The binder covered a patch of phospholipase D from Bacteroidota made up of helix surfaces, neighbouring loops and a little of a strand. Exposed aromatic and aliphatic side chains lay there among charged groups and accessible backbone. The binder itself was a helical minibinder of 86 residues.

Target sequence: MVSFSSLFRKPEKVIQQVYFSPGIDCLNAILEQIETARTSLKICVFTISDDRITKAILQAHRNRVAIKIITDNEKLFDMGSDIKQLAQAGISIRVDNSPNHMHHKFAIVDDYLVLTGSYNWTRSAAKYNHENLVITSAKNIVTDFRYEFDRLWSVMVPL

Starting binder sequence: VSFYDSMTPREKRELRFALVQQLGRALDAGDDRGVEEALDQLDAGSDARQAAKGYSAEERAADRKVNRVFVKAFARNLHKQEKAAQ

In silico complex, binder last:
Amino acid sequence: MVSFSSLFRKPEKVIQQVYFSPGIDCLNAILEQIETARTSLKICVFTISDDRITKAILQAHRNRVAIKIITDNEKLFDMGSDIKQLAQAGISIRVDNSPNHMHHKFAIVDDYLVLTGSYNWTRSAAKYNHENLVITSAKNIVTDFRYEFDRLWSVMVPL
Amino acid sequence: VSFYDSMTPREKRELRFALVQQLGRALDAGDDRGVEEALDQLDAGSDARQAAKGYSAEERAADRKVNRVFVKAFARNLHKQEKAAQ
Repeated sequence: MVSFSSLFRKPEKVIQQVYFSPGIDCLNAILEQIETARTSLKICVFTISDDRITKAILQAHRNRVAIKIITDNEKLFDMGSDIKQLAQAGISIRVDNSPNHMHHKFAIVDDYLVLTGSYNWTRSAAKYNHENLVITSAKNIVTDFRYEFDRLWSVMVPL
Repeated sequence: VSFYDSMTPREKRELRFALVQQLGRALDAGDDRGVEEALDQLDAGSDARQAAKGYSAEERAADRKVNRVFVKAFARNLHKQEKAAQ
């Protein structure tokens, strides 16, 4: 339900930013968006193993942000993955329903902003790999990522 | 070289997924022996990889116990979804 104050909120400028790794710029951008989320996080990421990001997700969950995570079913067989930790905390997690990879790396914050790119949510993506991360609030892009997330969520398998 | 070691990464993923489907069928049927057989095969593949990565026997054993809970949940829910689509 939309609050009274949100009915009078002025439009924000469109966010359009890109970050690169190696380095901490992509990590810091991801952490900032997770830490400032108010209502929802829809996360569709192949690998989540960076404990700094996992800790931020757990804090958002404690703050009652509605969190949905889609990842690859291969990650159930990977001790390096934080998916089991996140599921044990009570976060809604679904995995793909085929032997093929769910290879997306995107997240939707408060249904208004999307993060996407090549950057897996791993320490190696920050430290060693050459990756990109785009953050945008462009309405057409956010809308299409919301449709993709909802489509996948409807057919992915709950843990 | 074992038969498993000669498989491509994709062939290994397909085998693992087939074992999850087998596990789901065994769980649905109440087939305790079938459940244990599927879980043992899934564990054997994972254990070798995790040992090679340097995880201790204690770490691997603790993970196996927690992991079996989530792998069974996945197998049950996948099987339920596949039955509904028939």

Every structure and binding outcome here was computed, and none was measured. Each round was compared with the parent, the best design up to that point.

## Round 1: Late in helix 3

L78F+Q81L was a far poorer predicted binder than the starting design. The binder's Phe78 lay against the target's Asn97 and Val157, as leucine had. Leu81 touched target Val157 but could not make glutamine's hydrogen bonds to Asn97 and the Val155 backbone. Losing these may have been costly, though the larger ring could also have contributed.

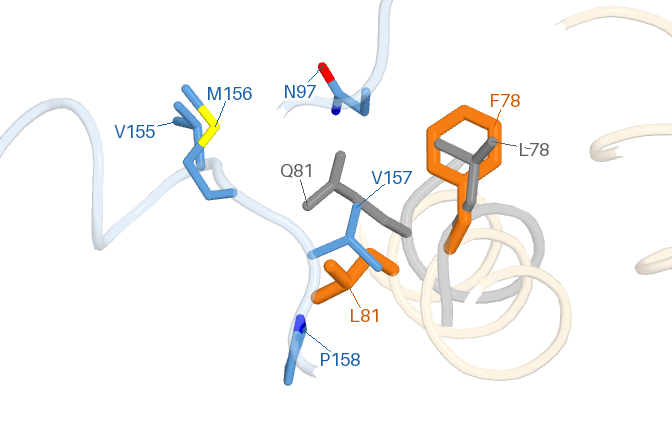
Q81L and L78F near target Asn97, Val155 and Val157, with old side chains gray, new ones orange and target residues blue. Dashes in these pictures mark polar contacts in a single prediction; a bond that most other predictions lack is treated as absent in the text.

## Round 2: Two glutamines

Q50H+Q81M was strongly disfavored by the calculation. The binder's His50 kept a hydrogen bond to the target's Phe77 backbone and added one to that of Met79. Met81 lay along target Val155, Met156 and Val157, again sacrificing glutamine's hydrogen bonds. The repetition suggested that nonpolar contact could not replace the amide there.

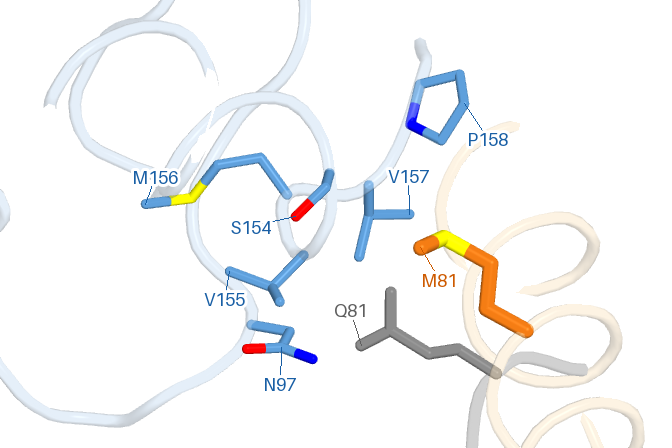
Q81M with target Asn97, Val155, Met156 and Val157.

## Round 3: Helices 1 and 3

R10Y+N67H left predicted binding about the same, and the parent stayed. The binder's Tyr10 only grazed the target's Pro99 and Asn100, where arginine had hydrogen-bonded to Asn100. His67 left target Lys84 for the Leu76 backbone and Phe77. Both original hydrogen bonds seemed dispensable, unless the new contacts compensated.

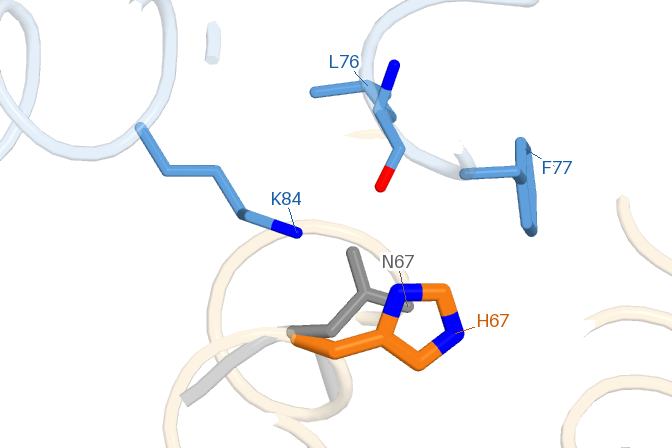
N67H with target Leu76, Phe77 and Lys84.

## Round 4: Around the target's Met79

Q50N+D63T was a better predicted binder and became the parent. The binder's Asn50, a carbon shorter than glutamine, hydrogen-bonded to the backbone of both Phe77 and Met79 in the target. Thr63 gave up aspartate's salt bridge to target Lys84 and only brushed Met79. Meanwhile, binder Arg49 engaged target Glu74 and Asp78, and binder Arg60 reached Met79. A closer fit to this loop was a plausible cause, but neither edit was tested alone.

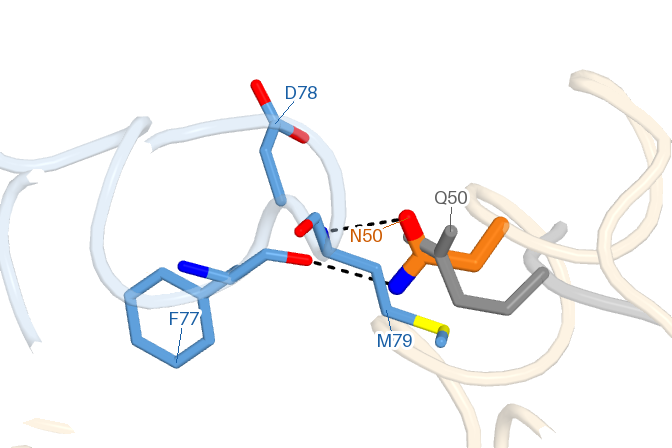
Q50N with target Phe77, Asp78 and Met79.

## Round 5: Two hydrophobic positions

F17Q+L42W brought a large predicted loss. The binder's Phe17 had rested across the target's Asn97, Ser98 and Pro99. Glutamine hydrogen-bonded to the Asn97 backbone and touched Ser98 but lost Pro99, a natural partner for an aromatic ring. Binder Trp42 still met target Phe77, although its bulk may have displaced neighbours, since binder Asn50 lost its bond to that residue's backbone.

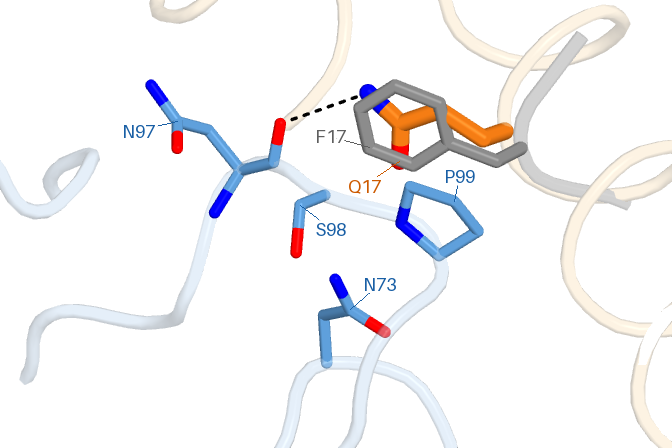
F17Q with target Asn97, Ser98 and Pro99.

## Round 6: Arginines of helix 1

R10D+R13M was expected to reduce affinity sharply. The binder's Asp10 made no lasting contact. Met13 touched the target's Glu74, Pro99 and His101 but lacked arginine's hydrogen bonds to His101 and the Pro99 backbone. Since Arg10 had been replaced without net cost in round 3, Arg13 seemed the more serious loss, although the new negative charge might also have mattered.

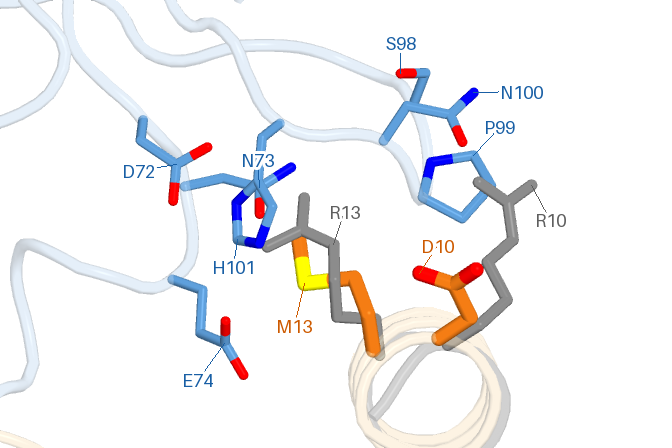
R13M and R10D with target Glu74, Pro99, Asn100 and His101.

## Round 7: Two aromatic residues

The calculation heavily disfavored Y55L+F74W. In the binder's loop, Leu55 still touched the target's Met79 but lacked tyrosine's hydrogen bond to the Gly80 backbone. Binder Trp74 kept phenylalanine's contacts with target Asn73, Leu76, Val95 and Val157 and added Phe77. Either the missing hydroxyl or an oversized ring in this largely nonpolar hollow could have been responsible.

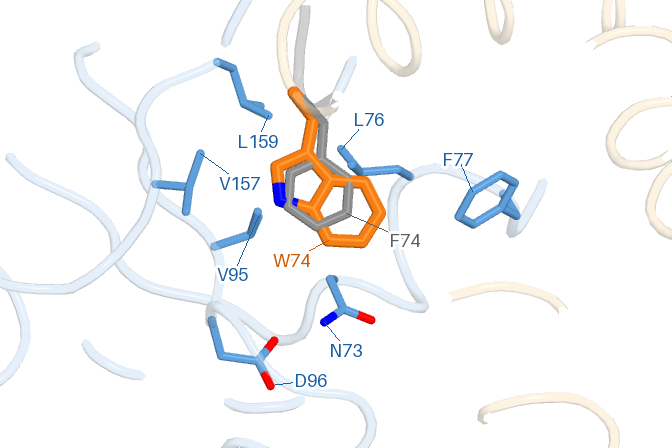
F74W with target Asn73, Leu76, Phe77, Val95 and Val157.

## Round 8: Glycine and proline

N67G+L78P was a much poorer predicted binder. It could not be placed reliably on the target, so the fate of the old contacts, binder Asn67 with target Lys84 and binder Leu78 with target Asn97 and Val157, was uncertain. Glycine loosens a helix and proline interrupts its backbone hydrogen bonds, so helix 3 may have been destabilized.

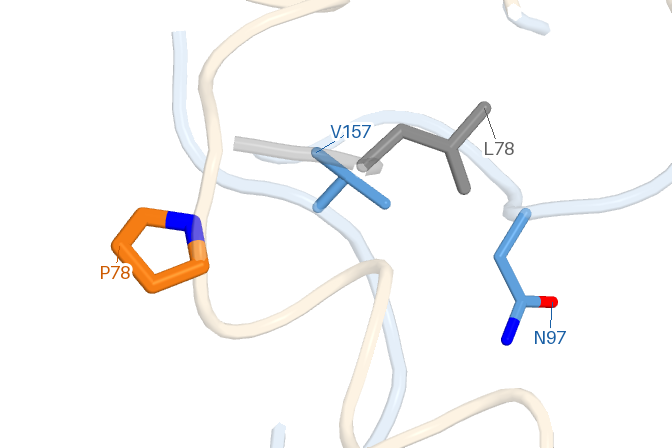
L78P, laid onto the parent's pose, with target Asn97 and Val157.

## Round 9: Shorter side chains

A large predicted loss followed E14D+L42G. The binder's Asp14 scarcely reached the target's Pro99, which glutamate had lain against, and Gly42 gave up leucine's contact with target Phe77. Both edits removed contact surface, and glycine may also have weakened helix 2.

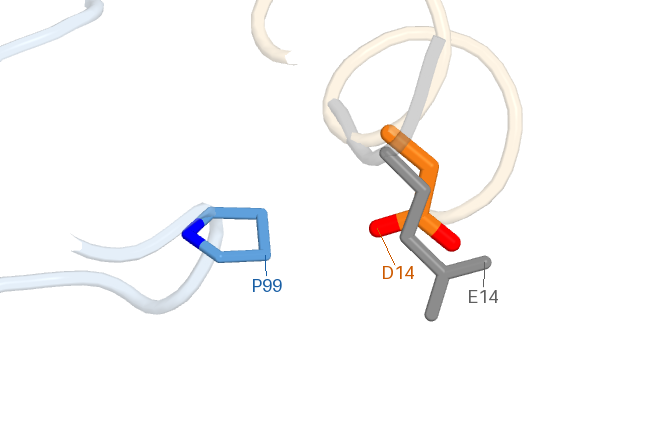
E14D with target Pro99.

## Round 10: Helices 2 and 3

R49L+N67T was expected to enhance affinity and was carried forward as the parent. The binder's Leu49 abandoned arginine's salt bridges to the target's Glu74 and Asp78 and simply rested against Asp78. Thr67 kept contact with target Lys84 without asparagine's hydrogen bond, and binder Ser46 now touched target Phe77. The contacts did not readily explain the gain, though exposed salt bridges often contribute little because water competes for the charges.

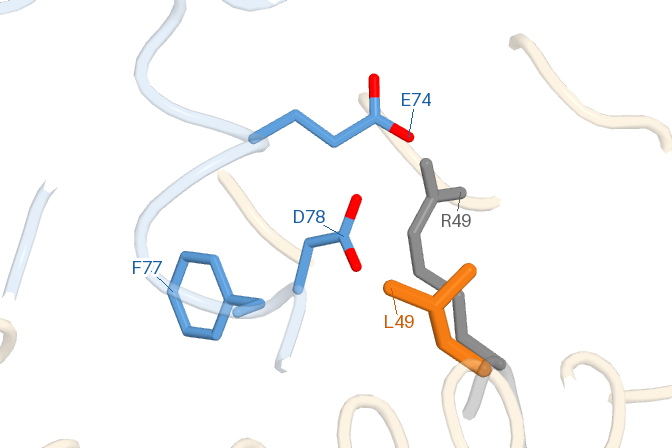
R49L with target Glu74, Phe77 and Asp78.

## Round 11: Positions 50 and 60

N50I+R60L was a poorer predicted binder. The binder's Ile50 still touched the target's Met79, but its side chain could not hydrogen-bond to the loop backbone as asparagine had. Leu60 lost arginine's contact with Met79, and binder Lys53 lost its salt bridge to target Asp78. The hold on this loop apparently loosened.

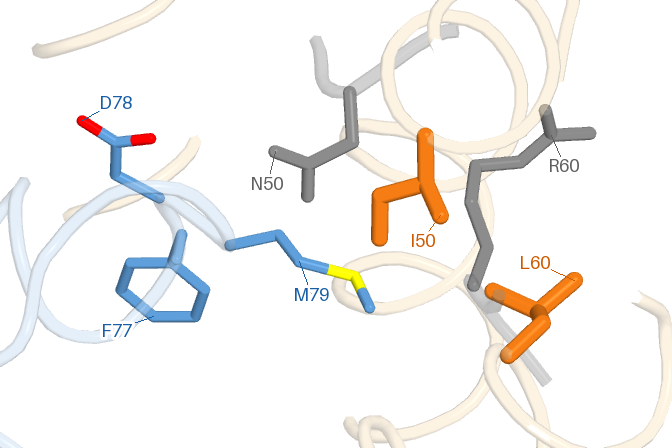
N50I and R60L with target Phe77, Asp78 and Met79.

## Round 12: Along helix 3

T63D+A73R made no appreciable difference to predicted binding and was not kept. The binder's Asp63 restored the salt bridge to the target's Lys84, while Arg73 touched target Leu159 as alanine had. That bridge seemed to be worth little, which hinted that Asn50 had mattered more in round 4.

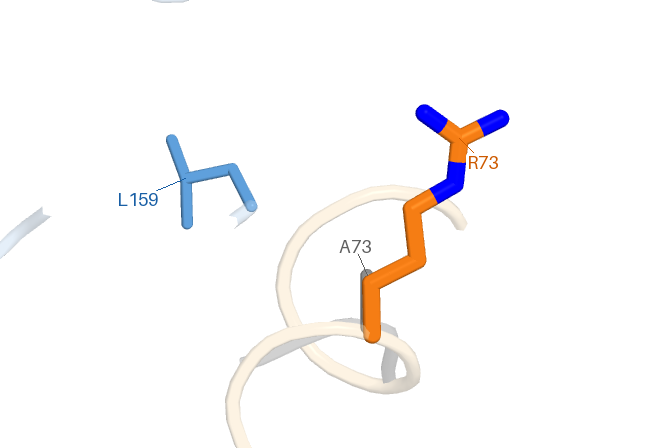
A73R with target Leu159.

## Round 13: Larger side chains

With F17Y+V71W, affinity was expected to fall steeply. The binder's Tyr17 preserved phenylalanine's contacts and added a hydrogen bond to the target's Asn97 backbone. Trp71 touched target Leu76 as well as valine's partner, Phe77. However, binder Leu42 lost target Phe77 and binder Leu78 lost target Asn97, suggesting that added bulk had wedged the surfaces apart.

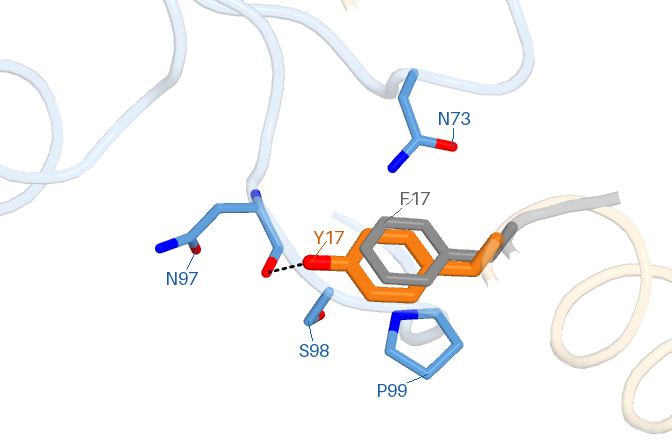
F17Y with target Asn97, Ser98 and Pro99.

## Round 14: Positions 38 and 67

The calculation rated A38I+T67R about level with the parent, which was retained. Binder position 38 had no persistent target contact with either side chain. Arg67 touched the target's Phe77 instead of Lys84, much as histidine had, so this position appeared to accept varied side chains.

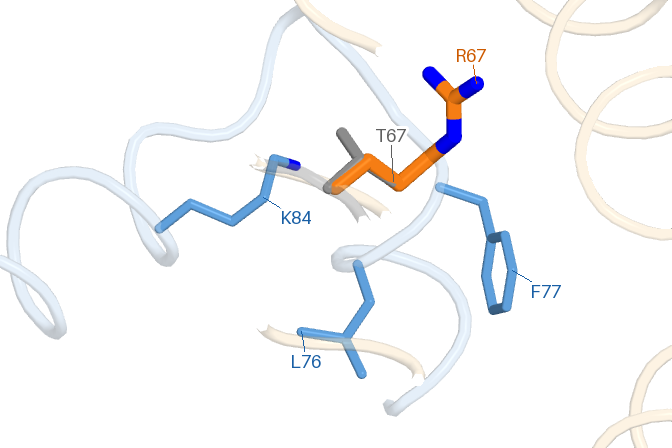
T67R with target Leu76, Phe77 and Lys84.

## Round 15: Along helix 1

R13V+V20K produced a large predicted loss. The binder's Val13 touched the target's Glu74 and Pro99 but, like methionine before it, lacked arginine's hydrogen bonds. Lys20 formed a salt bridge to target Glu74 and pressed against Phe77, which valine had only skimmed, while binder Arg16, Leu42 and Ser46 lost that ring. Both the missing arginine and crowding by lysine were plausible causes.

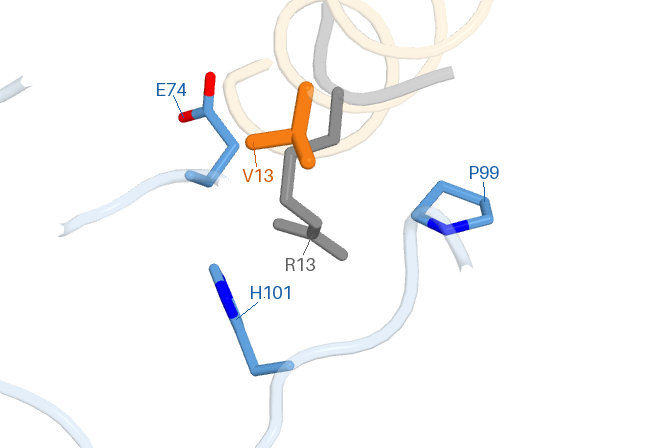
R13V with target Glu74, Pro99 and His101.

## Round 16: Two asparagines

N50V+N77W was strongly disfavored by the calculation. The binder's Val50 kept contact with the target's Met79 but lost the backbone hydrogen bonds, as isoleucine had. Binder Trp77 lay against target Val157 and Pro158 without asparagine's bond to the Pro158 backbone. Both edits traded hydrogen bonds for hydrophobic surface, apparently a poor exchange.

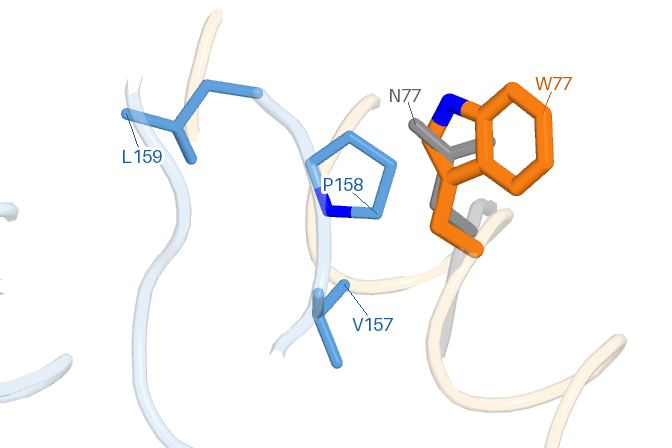
N77W with target Val157, Pro158 and Leu159.

## What the predictions favored

The best design came from round 10 and carried R49L+Q50N+D63T+N67T. It was a better predicted binder than the start, with a confidently modelled interface.

Final binder sequence: VSFYDSMTPREKRELRFALVQQLGRALDAGDDRGVEEALDQLDAGSDALNAAKGYSAEERAATRKVTRVFVKAFARNLHKQEKAAQ

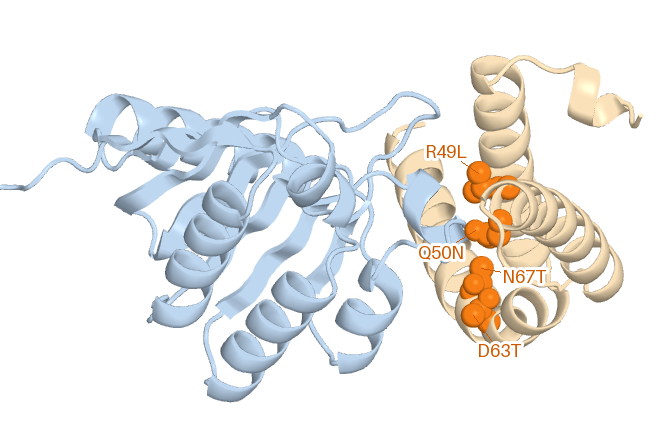
The final complex, with the target pale blue, the binder pale orange and side chains that differ from the start shown as orange spheres.

Because edits came in pairs, each positional preference remained an inference. The predictions favored polar side chains where the target offered its backbone: binder Arg13 at target Pro99 and His101, Asn50 at the Phe77 and Met79 backbone, and Gln81 at Asn97 and Val155. Less certainly, they favored binder Tyr55 at target Gly80 and binder Asn77 at target Pro158.

Among these anchors, they favored hydrophobic side chains of the original size: binder Phe17 over target Pro99, Leu42 and Val71 around target Phe77, Phe74 among target Leu76, Val95 and Val157, and Leu78 beside target Val157. Binder positions 38, 63, 67 and 73 tolerated change, position 10 accepted tyrosine, and the salt bridges from positions 49 and 63 appeared unnecessary. The changes to avoid, by these predictions, were nonpolar replacements for the polar anchors, added bulk around the target's Phe77, and glycine or proline within the binder's helices.